User: The target is the shikimate dehydrogenase substrate binding N-terminal domain-containing protein from Bacteria candidate phyla.

Target sequence: MTRSRSNPDKLLFGILGSVPEASDVLASWNAYFRTHSIDASIDRYPCTEATIPERLSEMFHFDRRGYIVGLPLQKAIIRYLDRLDSSATEEGSVDTVLNDHGCLLGYFCNAHAAARRRIWLNAD

Starting minibinder: MDPIFEVFLEELLERATSLKDLERKKRIMERFLEGRFSRSKNYEEYKKRFEELYEEQKKRFEEEQ

Folding the sequences together gives this model.
């Protein structure tokens, strides 16, 4: 039996593995969502190189919109992505993933929240 | 065949380390197929390819015991 899809109106984000000050990053994003009346949340997901495929399977299953990728995973995740933005190819690393209707796009935002807001929340 | 499907087959099934690991990864692969390809007109082709590789890997581990 095919299970139901995630609510397409709620945006789901995650942090894969370790990032500096992860609790502050989560709090900042969730406050941003509240302040701008965006129906969204971001959570932490434990992840190692070996479990990247499992986290990406969950991204498809739950229709998660984006991931922040912890430093130890930023090179290893590249082989699972459909396309890389020039920022990621130039850096040789991906710290930000967008799930664009099942197409996985990789970016290197250098942890800048403004860049991630543009990618995840402002499609133009 | 979608290149991403091939990457997941490799990482999950071809690189499984034991029968127990293979069975866990089988479930992850099933979730991936359902989430990414269940609406594809090629879904049955992807599913068949997955099942064939799974049975090959299962047989390999059973023969090693």
């Amino acid at each position: 039996m095919t299970r139901s899809r995630s609510n397409p109106d709620k945006l789901l984000f995650g942090i894969l593995g370790s990032v500096p000050e992860a609790s502050d990053v989560l709090a900042s994003w969730n406050a941003y969502f509240r302040t701008h009346s965006i129906d969204a949340s971001i959570d932490r997901y434990p992840c190692t190189e070996a479990t990247i495929p499992e986290r990406l399977s969950e991204m498809f299953h739950f229709d998660r919109r984006g991931y922040i990728v912890g430093l130890p995973l930023q090179k290893a995740i590249i082989r699972y992505l459909d396309r890389l933005d020039s920022s990621a190819t130039e850096e040789g690393s991906v710290d930000t993933v967008l799930n664009d209707h099942g197409c996985l796009l990789g970016y290197f935002c250098n942890a800048h929240a403004a860049a991630r807001r543009r990618i995840w929340l402002n499609a133009d | 065949m979608d290149p991403i499907f091939e990457v997941f087959l490799e990482e999950l099934l071809e690189r499984a380390t034991s029968l127990k690991d293979l069975e866990r990864k089988k479930r992850i692969m099933e979730r991936f197929l359902e989430g990414r390809f269940s609406r594809s007109k090629n879904y049955e082709e992807y599913k068949k390819r997955f099942e064939e590789l799974y049975e090959e890997q299962k047989k390999r581990f059973e023969e090693e015991q």

Expert: All structures and binding effects here are computed, not measured.

User: Is V7I/E10L/G35A harmful or helpful? The starting binder has no reliable pose, so its Val7, Glu10 and Gly35 have no known partners.

Expert: Harmful, the predictions suggest. These more hydrophobic side chains still give no settled pose, so contacts cannot explain the decline.

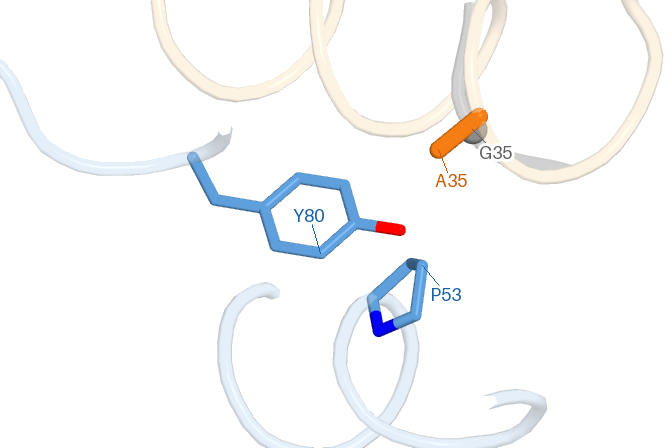
G35A near target Pro53 and Tyr80, with the old binder overlaid on the new pose (old side chain gray, new orange, target blue). The close-ups each come from a single predicted structure, whose polar contacts are dashed; the text counts only contacts that most of the models share.

User: Does R36F undermine the starting design? Arg36, in the binder's second helix, has no defined contacts either.

Expert: Yes, predicted binding weakens. Trading the positive charge for an aromatic ring leaves the pose uncertain and the cause unclear.

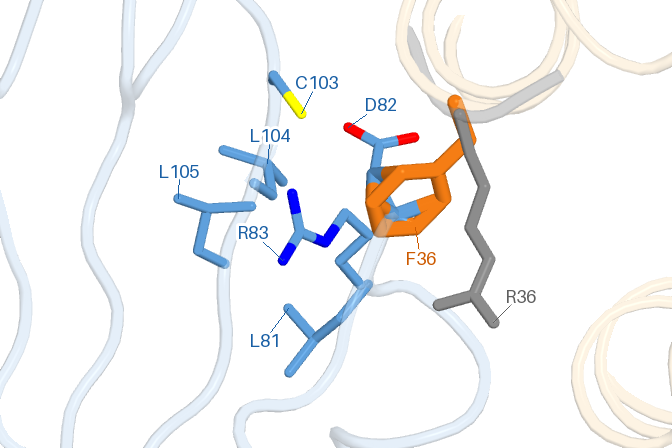
R36F near target Leu81, Asp82 and Arg83, with the old binder overlaid on the new pose.

User: Should E11Y/L12M/F32L go into affinity maturation? These changes span both helices, at residues without established partners.

Expert: No, they are predicted to reduce binding. Again no dependable interface appears, and the starting design remains the running best.

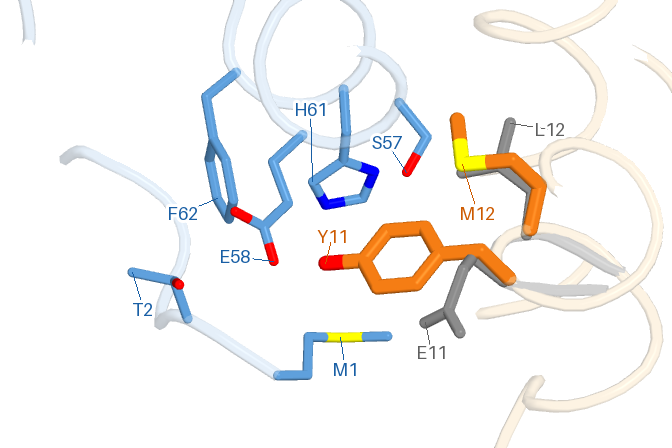
E11Y and L12M near target Ser57, Glu58 and His61, with the old binder overlaid on the new pose.

User: How would P3R alter engagement with the target? Pro3 sits at the start of the first helix, with no assignable contact.

Expert: It greatly strengthens predicted engagement. A credible pose emerges, with Arg3 hydrogen-bonding to the backbone of target Arg79 and Leu81. Arginine offers long reach and several hydrogen-bond donors, whereas proline has none, so it probably anchors this end of the helix. This mutant becomes the running best.

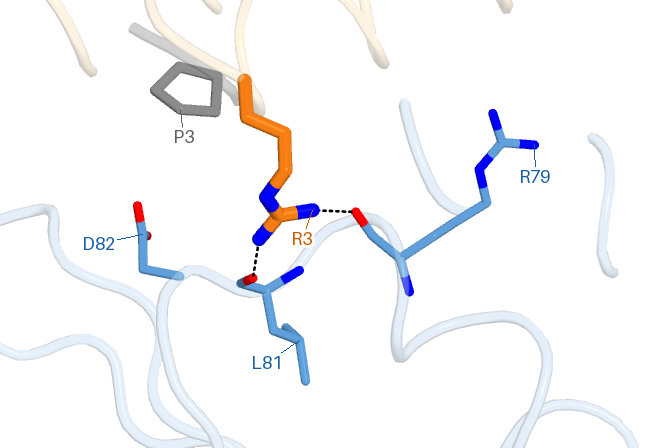
P3R beside target Arg79, Leu81 and Asp82.

User: Tighter or looser binding after L13I/K20E/I28V? Binder Ile28 rests against target Glu54, while Leu13 and Lys20 make no lasting contact.

Expert: Tighter, by prediction, and all three changes carry forward. The smaller Val28 still meets Glu54, and the other two stay off the interface. Valine may fit more comfortably, but no single change can take the credit.

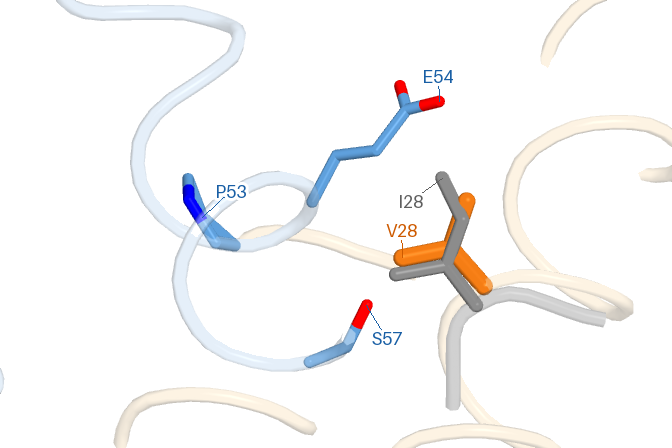
I28V beside target Pro53, Glu54 and Ser57.

User: What happens to affinity with F8M/R15K/F32M? Binder Phe8 nestles against target Pro53, Leu56 and Tyr80, Arg15 lies near the similarly charged Arg79, and Phe32 touches Phe60.

Expert: Predicted affinity holds about steady, so the running best stays. Both methionines keep the old partners, Met32 adds target Ser57, and Lys15 preserves the like-charge pairing. Elsewhere, binder Ile4 loses Leu81 and Asp82, and Val7 loses Arg79. Flexible, nonpolar methionine can apparently stand in for these rings.

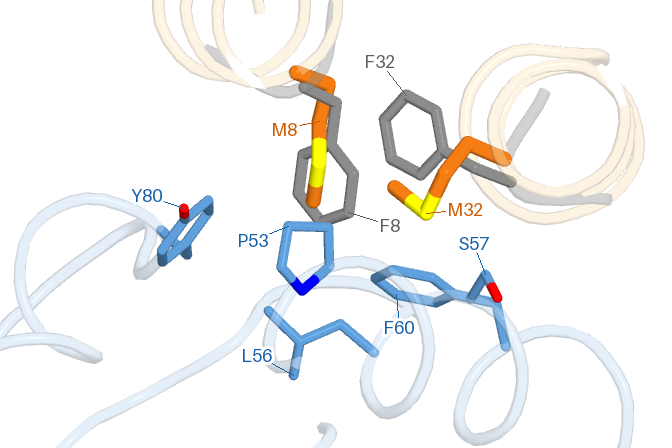
F8M and F32M among target Pro53, Leu56, Ser57, Phe60 and Tyr80.

User: Is F32Y harmful or helpful? Binder Phe32 lies against target Phe60.

Expert: Harmful, according to the modelling. Tyr32 still touches Phe60, so the contacts do not explain it. Perhaps the added hydroxyl is costly to bury in a nonpolar spot.

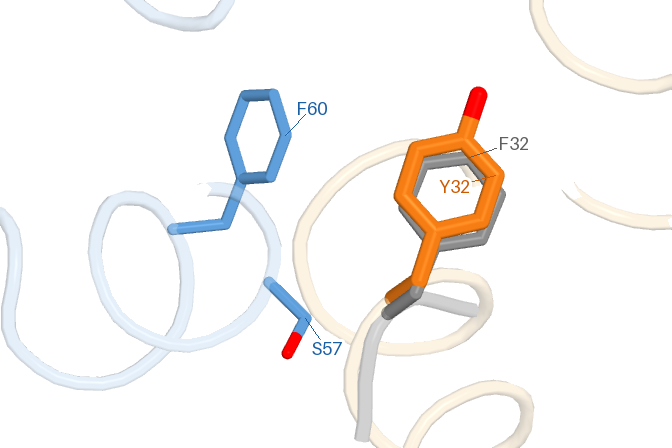
F32Y beside target Ser57 and Phe60.

User: Does R3K/I4V/R36Q undermine the running best? Binder Arg3 bonds to the target backbone, and Ile4 touches Tyr80, Leu81 and Asp82. Arg36 leans on Phe60 and Gly102, hydrogen-bonds to the Gly102 backbone and forms a salt bridge with Asp82.

Expert: Yes, predicted binding drops sharply, and the pose becomes unreliable. Lysine keeps the charge but lacks arginine's broad hydrogen-bonding tip, valine is smaller, and glutamine cannot form a salt bridge. Any of these could contribute.

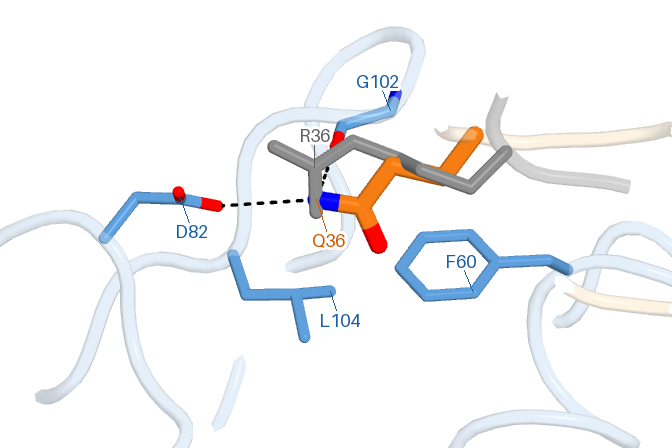
R36Q near target Phe60, Asp82, Gly102 and Leu104.

User: Should R3M go into affinity maturation? It replaces the arginine bonded to the backbone of target Arg79 and Leu81.

Expert: No, it is expected to weaken binding. Met3 finds no stable partner. Methionine is long but donates no side-chain hydrogen bonds, suggesting that arginine's polar tip matters here.

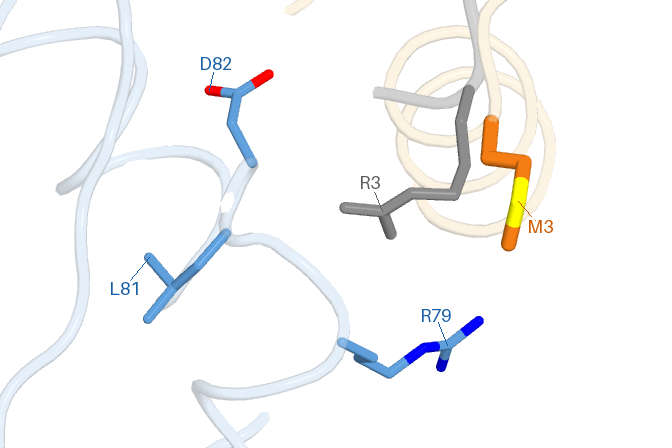
R3M near target Arg79, Leu81 and Asp82.

User: How would R3N/R31M/F32L affect engagement? Besides Arg3's backbone bonds, this involves binder Arg31, against target Ser57 and His61, and Phe32, against Phe60.

Expert: Modelled engagement weakens. Met31 and Leu32 retain those partners, and Leu32 adds Ser57, but Asn3 makes no persistent contact. Asparagine may be too short to reach the backbone, though the other changes could share the blame.

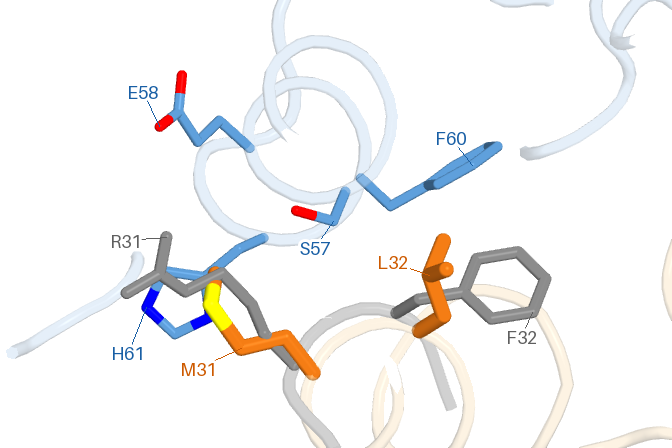
R31M and F32L beside target Ser57, Glu58, Phe60 and His61.

User: Tighter or looser after E11P/L12I/G35A? Binder Glu11 touches target Tyr80 and forms a salt bridge with Arg79, Leu12 meets Pro53, and Gly35 just grazes Phe60.

Expert: Much looser in the prediction, with no trustworthy pose. Proline removes the charge and probably distorts the first helix, although its effect is not isolated.

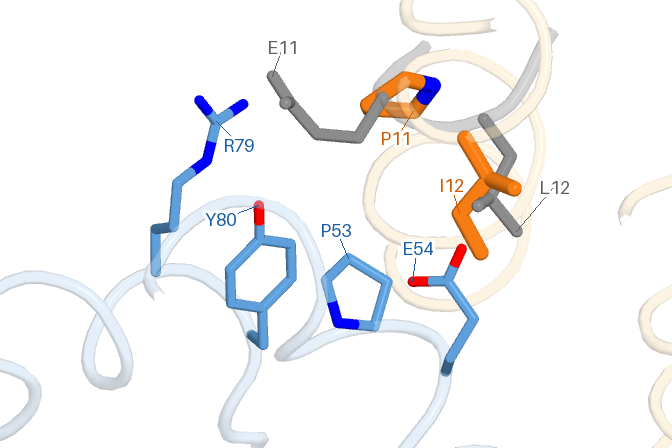
E11P and L12I near target Pro53, Glu54, Arg79 and Tyr80.

User: What happens to affinity with F37I/S38G? Neither Phe37 nor Ser38, in the binder's second helix, consistently touches the target.

Expert: Computed affinity rises, making this the running best. Both positions remain off the interface, but the backbone of binder Val28 gains a hydrogen bond to target Ser57. The pair may act indirectly, by adjusting how the helix sits.

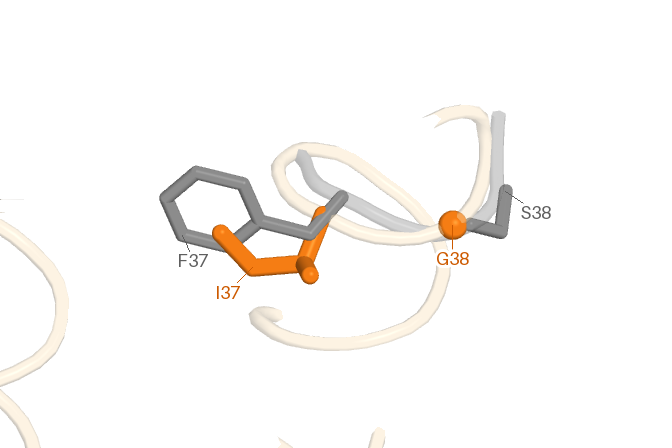
F37I and S38G, with no target residue close enough to show.

User: Is I4L/E11Q/G35E harmful or helpful? Binder Ile4 now touches only target Tyr80, Glu11 meets Tyr80 and pairs with Arg79, and Gly35 brushes Phe60.

Expert: Very harmful, by prediction, and the pose is no longer dependable. Gln11 lacks the charge for the salt bridge, and Glu35 may crowd Phe60 with a charged group. The individual effects cannot be separated.

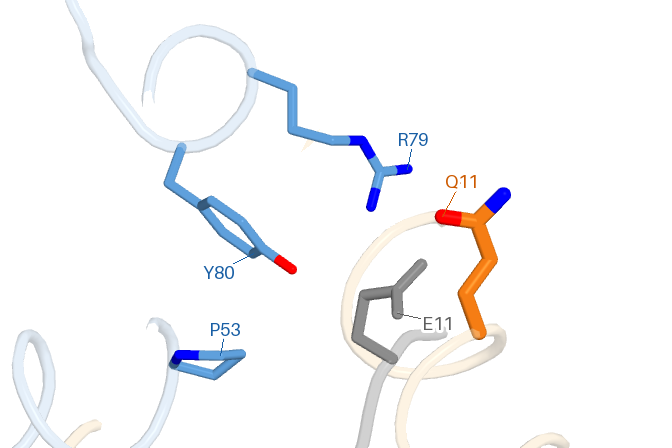
E11Q near target Pro53, Arg79 and Tyr80, with the mutant overlaid on the earlier pose.

User: Does R3V/F8L undermine the running best? Binder Arg3 holds the target backbone, and Phe8 sits against Pro53, Leu56 and Tyr80.

Expert: Yes, severely in the modelling, which finds no convincing pose. Valine cannot make arginine's hydrogen bonds, and leucine may fill the nonpolar patch less well than phenylalanine or methionine.

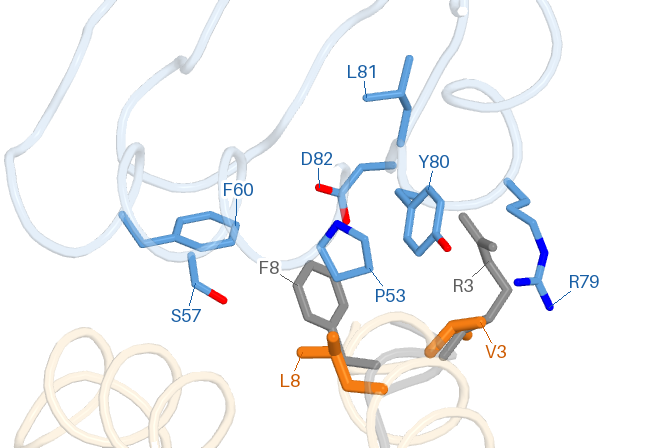
R3V and F8L near target Pro53, Arg79, Tyr80 and Leu81, with the mutant overlaid on the earlier pose.

User: Should E11D/F32V go into affinity maturation? Binder Glu11 pairs with target Arg79 and touches Tyr80, while Phe32 meets Phe60.

Expert: No, predicted binding falls steeply and the pose turns uncertain. Aspartate keeps the negative charge, but both replacements are shorter, so either may fail to reach its partner.

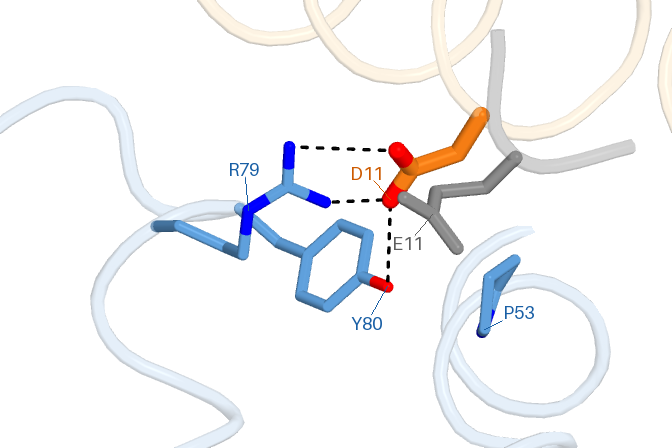
E11D near target Pro53, Arg79 and Tyr80.

User: How would V28L alter engagement? Binder Val28 touches target Glu54, and its backbone bonds to Ser57.

Expert: It weakens predicted engagement greatly. Leu28 keeps both contacts, but binder Arg31 loses its salt bridge with target Glu58. Valine and isoleucine branch next to the backbone, whereas leucine branches farther out, which may nudge the helix out of place.

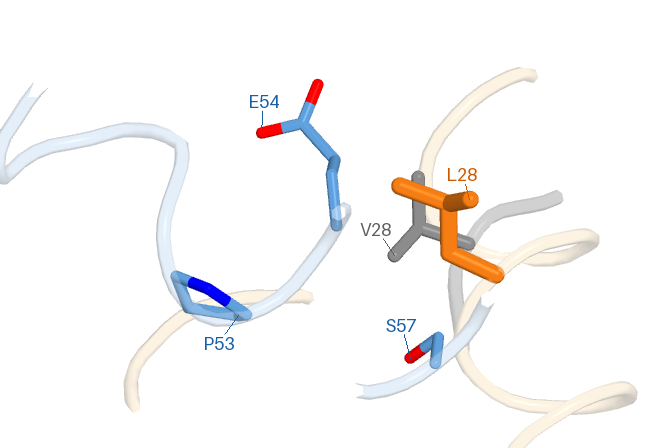
V28L beside target Pro53, Glu54 and Ser57.

User: Tighter or looser after L12M/G35K? Binder Leu12 rests on target Pro53, and Gly35 lightly touches Phe60.

Expert: Far looser, the computation suggests, with no reliable pose. Lysine may not fit where glycine approaches Phe60, though position 35 is never changed alone and Met12 could also matter.

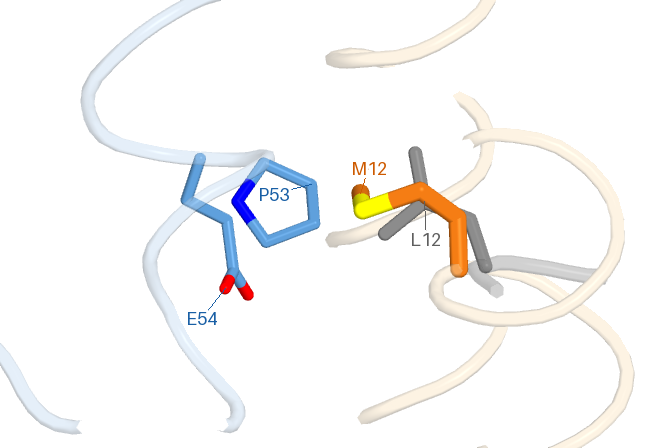
L12M near target Pro53 and Glu54.

User: What happens to affinity with E11H/L12I/V28L? Binder Glu11 contacts target Arg79 and Tyr80, Leu12 contacts Pro53, and Val28 contacts Glu54 and Ser57.

Expert: Predicted affinity falls sharply, and no clear pose remains. V28L is already costly alone, and histidine removes the negative charge facing Arg79, which likely adds to the loss.

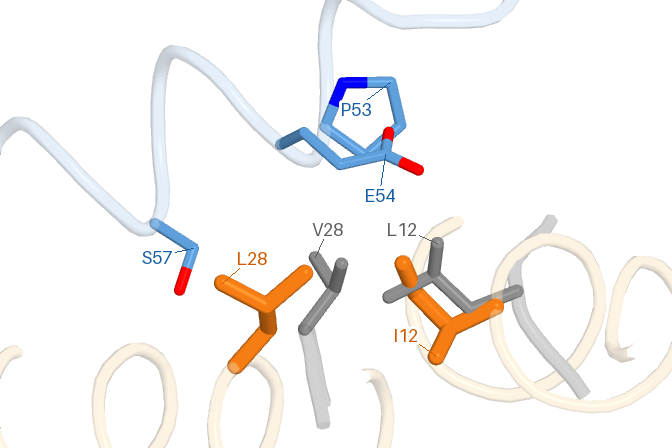
L12I and V28L near target Pro53, Glu54 and Ser57.

User: Which design is best overall, and what does this target want from a binder?

Expert: The best carries P3R/L13I/K20E/I28V/F37I/S38G and is predicted to bind far better than the start, with a confidently modelled interface.

Its sequence: MDRIFEVFLEELIERATSLEDLERKKRVMERFLEGRIGRSKNYEEYKKRFEELYEEQKKRFEEEQ

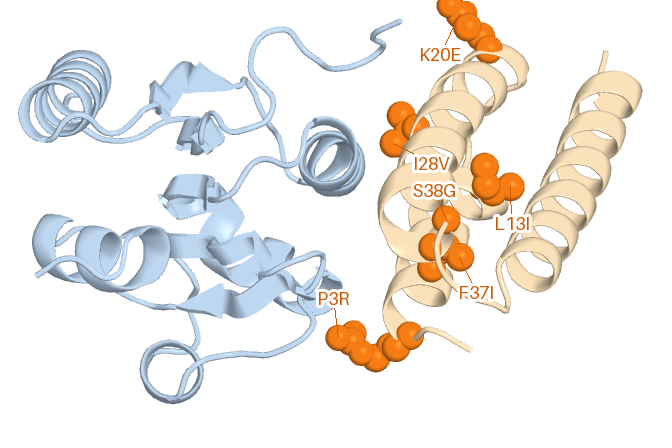
The final complex, with the target pale blue, the binder pale orange and side chains differing from the start as orange spheres.

On the binder's first helix, the predictions most clearly favor Arg3, bonded to the backbone of target Arg79 and Leu81. Nonpolar Ile4, Val7, Phe8 and Leu12 cover the target's Pro53, Leu56 and Tyr80 patch, while Glu10 and Glu11 pair with Arg79.

On the second helix, they favor compact Val28 by target Glu54 and Ser57, and nonpolar Phe32 against Phe60. Binder Arg31 and Arg36 supply positive charges for target Glu58 and Asp82. Methionine appears tolerable at 8 and 32.

They argue against replacing Arg3 or Arg36, and against Leu28 or Tyr32. Every mutant altering Glu11, Leu12 or Gly35 also fares worse, but always with other changes present, so the case for keeping each is less certain.